The target was an SDR family NAD(P)-dependent oxidoreductase from Bradyrhizobium, possibly a single domain of it.

Target sequence: MNDRFKDKVIIVTGAGNGIGAAAARRFHGEGAIVVLNGRREFKLAEVGAELGTDRCMIRSGDVSIAEDVESLVANVVQRFGRIDILVN

Starting nanobody, numbered sequentially along the chain: EVQLVESGGGLVQAGESLRLSCAASGSISSSVYTGWYRQPPGKQREGVAAIFSNGSKFYAESVKGRFAISKANAKNTVYLQMNSLRPEDTAVYYCKVTKDLKEYWGQGTQVTVSS

Co-folded model of the target and the binder:
Amino acid sequence: MNDRFKDKVIIVTGAGNGIGAAAARRFHGEGAIVVLNGRREFKLAEVGAELGTDRCMIRSGDVSIAEDVESLVANVVQRFGRIDILVN
Amino acid sequence: EVQLVESGGGLVQAGESLRLSCAASGSISSSVYTGWYRQPPGKQREGVAAIFSNGSKFYAESVKGRFAISKANAKNTVYLQMNSLRPEDTAVYYCKVTKDLKEYWGQGTQVTVSS
Repeated sequence: MNDRFKDKVIIVTGAGNGIGAAAARRFHGEGAIVVLNGRREFKLAEVGAELGTDRCMIRSGDVSIAEDVESLVANVVQRFGRIDILVN
Repeated sequence: EVQLVESGGGLVQAGESLRLSCAASGSISSSVYTGWYRQPPGKQREGVAAIFSNGSKFYAESVKGRFAISKANAKNTVYLQMNSLRPEDTAVYYCKVTKDLKEYWGQGTQVTVSS
């Protein structure tokens, strides 16, 4: 098992498809706590199903909207106590 | 291996409610993901609702506020409560379970909503 990102809290925007989903899978496989963010919550849920509930949180939202960003940050900090990396 | 059997489909009028059940042959308490999908006539299958083992629930925008997913682990059953049904909700509804990195699908149950 690769632990390169063990205990790191990583927010991945656009995590429902494409490069975002691939990045989320890679960070999760390397030990990270991965927060899946994007506009379409069901697409995020499908990626989350691949990763599981261990070290994974799903938070839909639109990062162009300040209130959504504030809510995302607040919930992640409330749940995990930190944010280490943001991947756009 | 998990076998899934959907039930509860039928013909209803617009505005009415239905409750779908998805019964699993084995324990689903440890399953990571249970989801409902639907295939409208002539269209591709689309996701409807999902529930994770930690209780988190997710919905397609078109059904949010009208549909509710729930899970009864003691009965190895996942439910989809469908309220305020519309003709466009007409579809074959499938449940899916993800367990041990494998996907399991039911055979589907027909829901028809007449105007």

All structures and binding effects were predicted from computer models of the interface, not measured.

Round 1 mutated the binder's Val32 to His in CDR1 and Ser53 to Tyr in CDR2, and the variant underperformed in silico. Val32 had grazed the target's Ala49, Gly52 and Thr53, while Ser53 had just reached Thr53. The variant could not be placed reliably, so whether the two rings crowded this edge remained unknown.

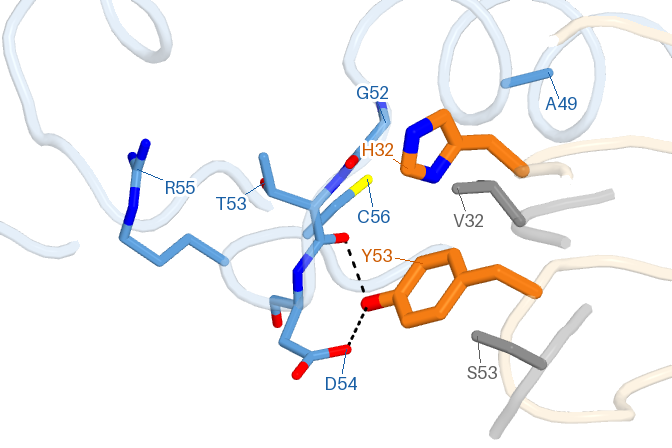
Val32 to His and Ser53 to Tyr near target Ala49, Gly52 and Thr53, with old side chains gray, new ones orange and target residues blue. Only one of the repeated predictions is pictured each time, with dashes for its possible hydrogen bonds; only those that persist from model to model count as bonds in the text.

In round 2, Asn54 to Asp and Phe58 to Tyr, both in CDR2, were together predicted to improve binding. Asp54 lost the asparagine's packing against target Thr53. Tyr58 added a hydroxyl while keeping the ring against target Glu41, Ala45 and Ile58, a largely nonpolar patch suited to an aromatic face. These contacts did not explain the gain. The variant became the parent, the design on which further mutations were made.

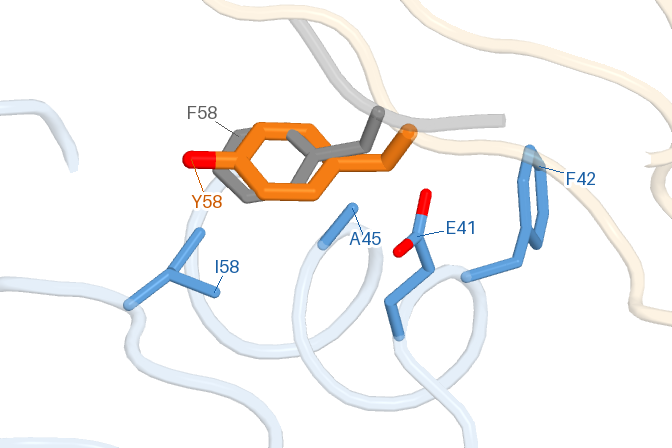
Phe58 to Tyr beside target Glu41, Phe42, Ala45 and Ile58.

Round 3 combined Ala50 to Arg, Tyr58 to Arg and Tyr59 to His in CDR2, and was predicted to be severely damaging. In the parent, Ala50 lay against target Phe42, Tyr58 covered its patch, and the backbone of Tyr59 hydrogen-bonded to target Glu41. No dependable binding mode emerged. Long, charged arginines may have suited these close nonpolar contacts poorly.

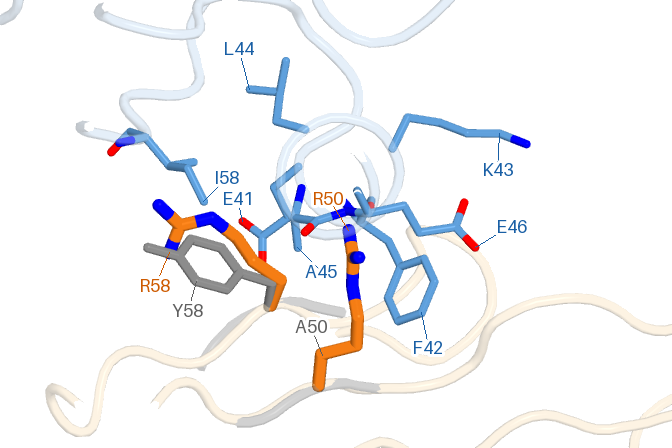
Ala50 to Arg and Tyr58 to Arg, overlaid on the parent's pose near target Glu41, Phe42, Ala45 and Ile58.

Round 4 paired Tyr58 to Arg with Tyr59 to Asn and underperformed heavily in silico. The pose was again uncertain, even with Ala50 intact. Arginine might seem a natural partner for target Glu41, but it removed the ring covering Ala45 and Ile58. Its effect could not be separated from that of Asn59.

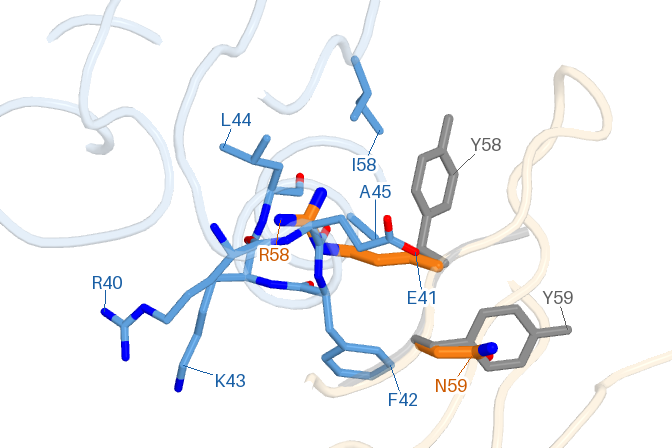
Tyr58 to Arg and Tyr59 to Asn, overlaid on the parent's pose near target Glu41, Phe42, Ala45 and Ile58.

Phe52 to Ala and Tyr58 to Phe, the CDR2 mutations of round 5, were predicted to impair binding sharply. Phe52 had covered the target's Ala45, Gly48, Ala49 and Ile58, and the variant found no convincing fit. Small helix residues leave a surface that a larger partner can cover. Since Phe58 had packed in the starting design, the short Ala52 was the likelier cause.

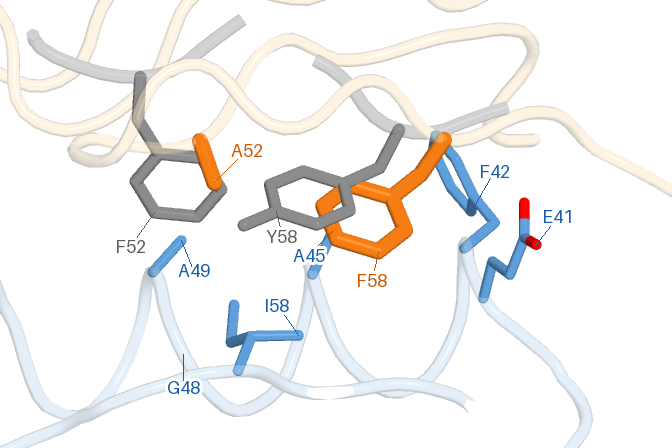
Phe52 to Ala and Tyr58 to Phe beside target Glu41, Ala45, Gly48, Ala49 and Ile58.

Round 6 changed Tyr33 to Ser in CDR1 and Tyr59 to Ser, with a large predicted loss of binding. The variant's placement was unresolved. Serine probably offered too little nonpolar surface to replace Tyr33 against target Ala49. It could in principle retain the backbone bond from position 59 to target Glu41, although side chains also help position a backbone.

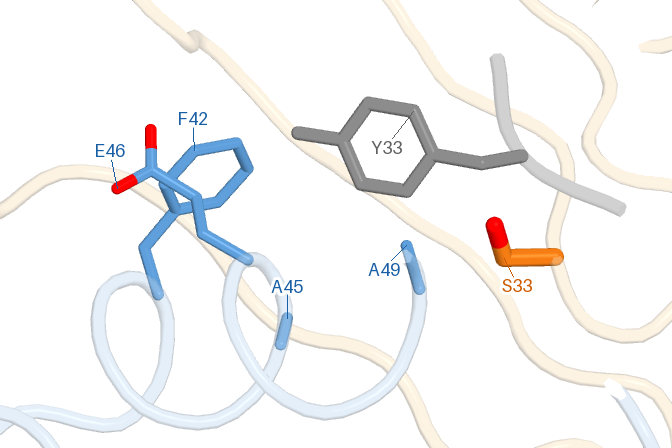
Tyr33 to Ser near target Phe42, Ala45, Glu46 and Ala49.

Round 7 introduced Val32 to Glu, Tyr33 to Met and, in CDR2, Lys57 to Thr, and fell far below the parent in silico. Val32 and Lys57 had made only glancing contacts, whereas Tyr33 had rested on target Ala49. An extra negative charge near an acidic helix may have hurt, but without a trustworthy pose the cause stayed open.

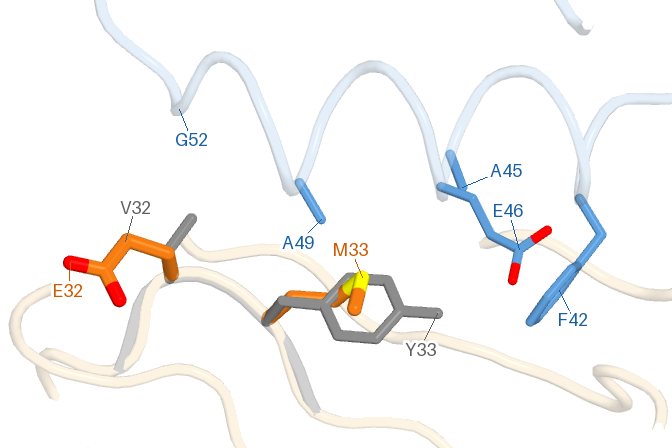
Val32 to Glu and Tyr33 to Met, overlaid on the parent's pose near target Glu46, Ala49 and Gly52.

In round 8, Val32 to Thr, Phe52 to Tyr and Tyr58 to Pro were predicted to be highly damaging. The model could not settle on a complex. Both rings covering target Ala45 and Ile58 had been altered: one gained a hydroxyl that would be costly to bury, and the other gave way to proline, which constrains the backbone. Either could have contributed.

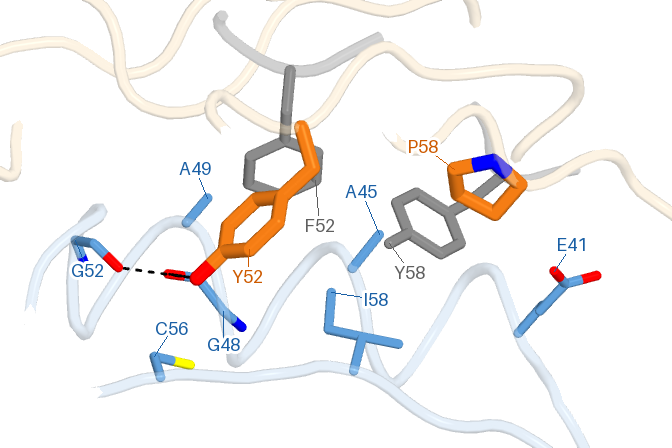
Phe52 to Tyr and Tyr58 to Pro beside target Glu41, Ala45, Gly48, Ala49 and Ile58.

Round 9 brought Val32 to Gln and Lys57 to Thr, and the pair outperformed the parent in silico. Gln32 brushed target Gly48 and Thr53 as well as the Ala49 and Gly52 that valine had reached. Thr57, like lysine, only skimmed target Glu41. A flexible, neutral side chain may have suited the rim, though such light contacts explained little. Both mutations were carried forward.

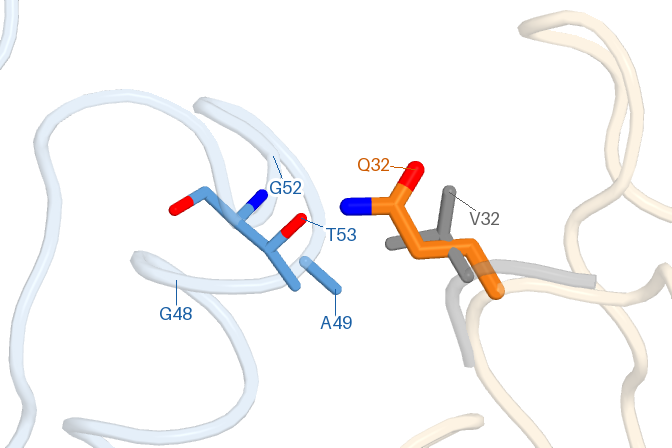
Val32 to Gln beside target Gly48, Ala49, Gly52 and Thr53.

Round 10 tested Gln32 to Tyr, Ala50 to Met and Tyr59 to Glu, which were predicted to impair binding greatly. Tyr32 packed against target Gly52 and Thr53, and Met50 extended beyond Phe42 to Ala45 and Glu46. However, the binder's framework Tyr37 lost its packing on Phe42, perhaps displaced by methionine. Glu59 lost the backbone bond to target Glu41 and merely grazed Phe42, possibly through repulsion between the glutamates. The added contacts evidently did not compensate.

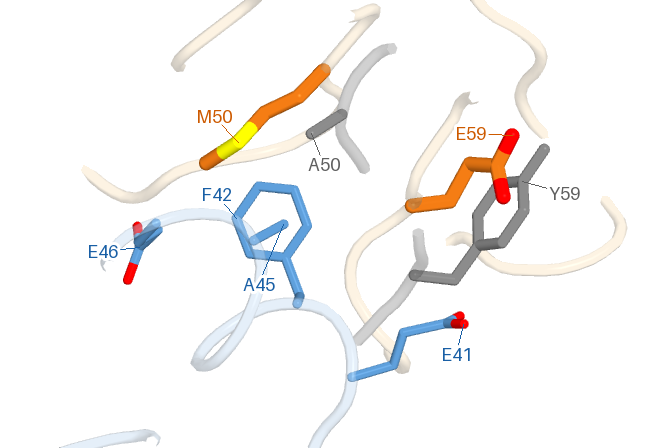
Ala50 to Met and Tyr59 to Glu near target Glu41, Phe42, Ala45 and Glu46.

Round 11 made Tyr33 to Leu, Phe52 to Leu and, in CDR3, Leu101 to Lys, a combination predicted to be advantageous. Leu33 kept target Ala49 and added Glu46. Leu52 kept target Ala45 and Ala49 but exchanged Gly48 and Ile58 for Thr53, against which the binder's Asp54 now also packed. Position 101 had no stable contact before or after. The branched leucines may have fitted the helix more snugly than rings, though none of the mutations was tested alone. All three entered the parent.

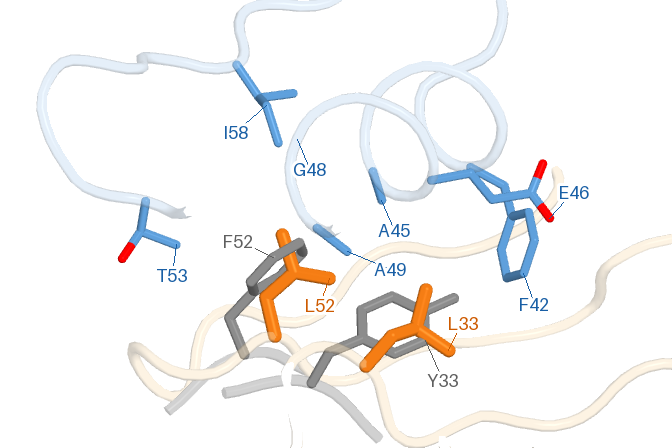
Tyr33 to Leu and Phe52 to Leu beside target Ala45, Glu46, Ala49 and Thr53.

With Leu33 to Glu, Asp54 to Asn and Tyr59 to Gly, round 12 underperformed badly in silico. No reliable pose remained. Glu33 would have put a negative charge beside target Glu46, where leucine had packed, and glycine may have loosened the backbone that bonded to Glu41. Asn54 was less suspect, having contacted target Thr53 in the starting design.

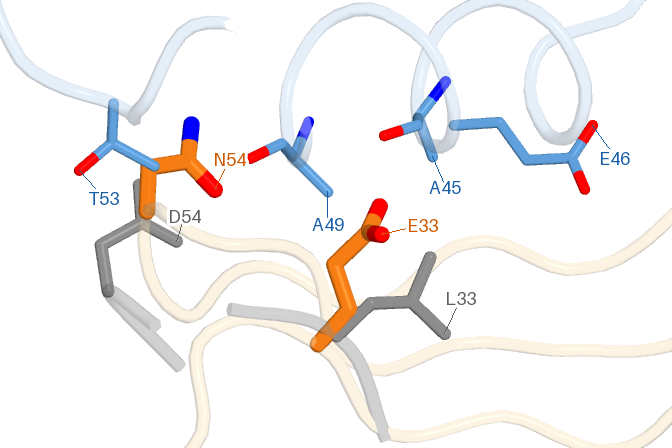
Leu33 to Glu and Asp54 to Asn, overlaid on the parent's pose near target Glu46, Ala49 and Thr53.

In round 13, Gly55 to Asp in CDR2 and Thr98 to Tyr in CDR3 were predicted to be tolerated, without gain. Neither original residue had steadily touched the target, nor did Asp55. Tyr98 reached target Ala49, but the binder's Leu52 lost that contact. The parent was retained.

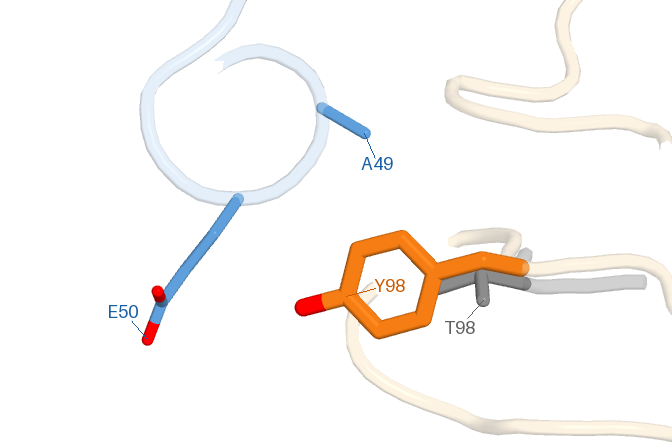
Thr98 to Tyr beside target Ala49 and Glu50.

Leu52 to Met and Asp54 to Tyr were predicted to impair binding in round 14. Met52 held target Ala45 and Ala49 but lost Thr53, while Tyr54 packed on Thr53 as aspartate had. The more flexible methionine may have fitted less well, and the new ring gained no further partner.

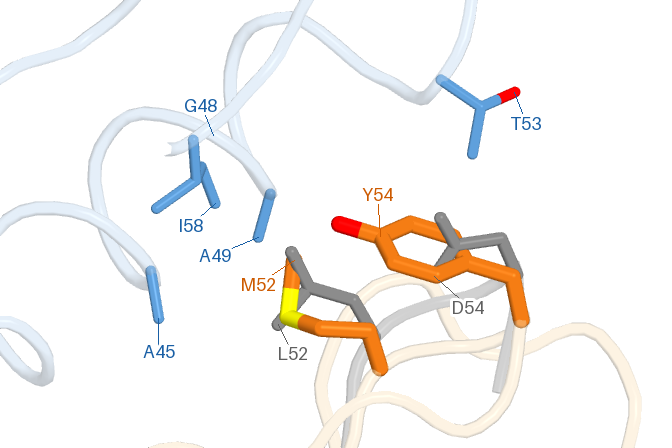
Leu52 to Met and Asp54 to Tyr near target Ala45, Ala49 and Thr53.

Round 15 joined Thr98 to Tyr with Glu103 to Ser in CDR3 and roughly matched the parent in silico. Tyr98 again gained target Ala49 as Leu52 lost it, while position 103 had no lasting contact in either form. Neither mutation was kept.

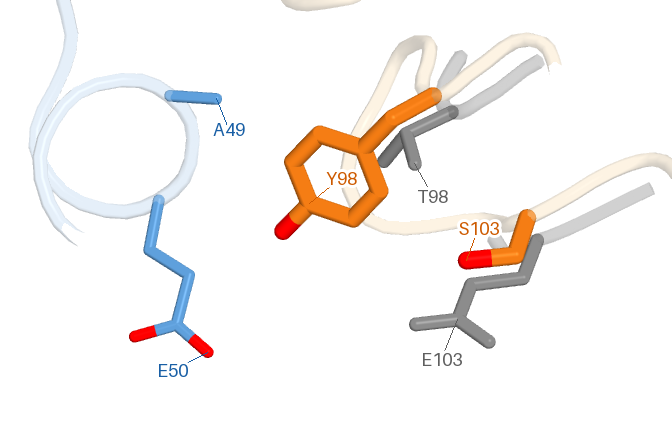
Thr98 to Tyr and Glu103 to Ser, with target Ala49 and Glu50.

Round 16 combined Ser31 to Ala in CDR1 with Thr98 to Tyr, and predicted binding hardly moved. Position 31 stayed out of steady contact. Tyr98 packed on target Ala49 and Glu50, this time at no cost to Leu52, yet the parent stood. Extra packing here seemed to add little.

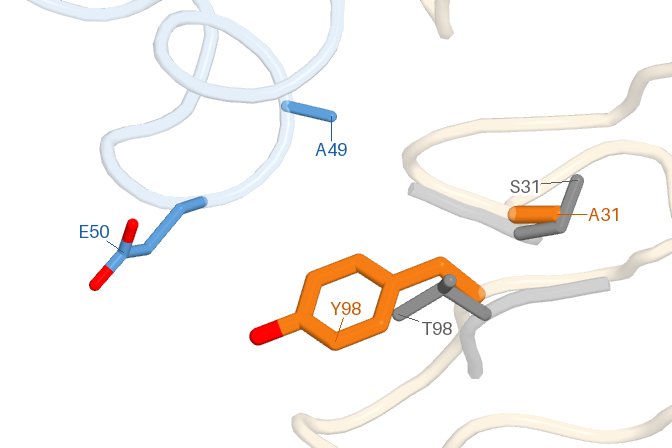
Ser31 to Ala and Thr98 to Tyr, with target Ala49 and Glu50.

Ser53 to Ala and Glu103 to Ser, in round 17, were predicted to be neutral and were not adopted. Ala53 touched target Thr53 as faintly as serine had, and position 103 still made no steady contact. The hydroxyl of Ser53 thus appeared dispensable.

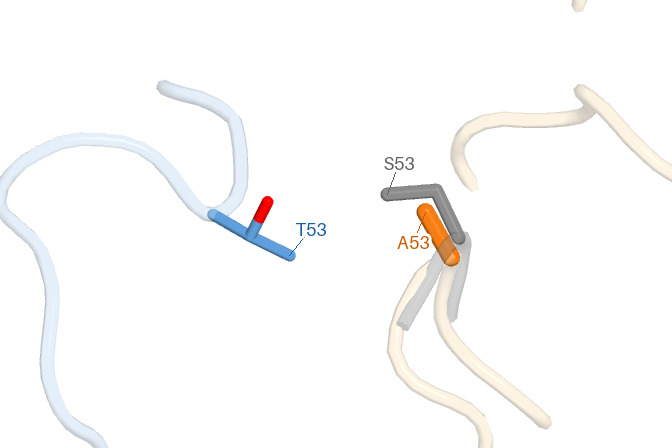
Ser53 to Ala beside target Thr53.

Round 18 changed Leu52 to Gln, Ser53 to Leu and Tyr58 to His, and was predicted to be very damaging. The variant could not be positioned with confidence. More polar side chains had replaced both residues covering target Ala45, plausibly weakening nonpolar packing, while Leu53 added bulk near target Thr53.

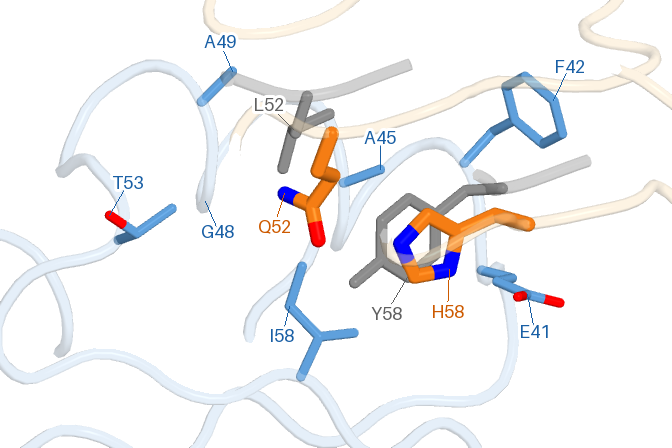
Leu52 to Gln and Tyr58 to His near target Glu41, Ala45, Ala49, Thr53 and Ile58.

The best design was the one from round 11, which had a confidently modelled interface and far outperformed the start in silico. It carried Gln32, Leu33, Leu52, Asp54, Thr57, Tyr58 and Lys101.

Final sequence: EVQLVESGGGLVQAGESLRLSCAASGSISSSQLTGWYRQPPGKQREGVAAILSDGSTYYAESVKGRFAISKANAKNTVYLQMNSLRPEDTAVYYCKVTKDKKEYWGQGTQVTVSS

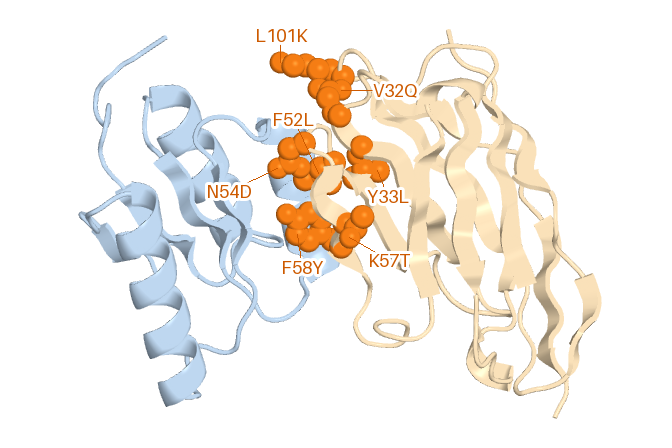
The final complex, with the target pale blue, the binder pale orange and side chains that differ from the start as orange spheres.

Overall, the predictions favored covering the target's helix from Glu41 to Ala49, along with nearby Thr53 and Ile58, mainly through CDR2, CDR1 and the framework. They favored leucines at binder positions 33 and 52 over target Ala49, an aromatic ring at 58 over Ala45 and Ile58, and a small Ala50 against Phe42. Binder Tyr37 packed on target Phe42 and hydrogen-bonded to Glu46. Target Glu41 took a backbone hydrogen bond from Tyr59 and a salt bridge from framework Lys64, although the binder's Glu61 left a like charge nearby. At the rim, the preferred design had Gln32, a small residue at 53, and Asp54 against target Thr53.

With the caution that mutations always came in groups, the predictions argued against very small or strongly polar residues at 33 and 52, losing the six-membered ring at 58, enlarging 50 or 53, replacing Tyr59, and adding glutamates beside the acidic helix.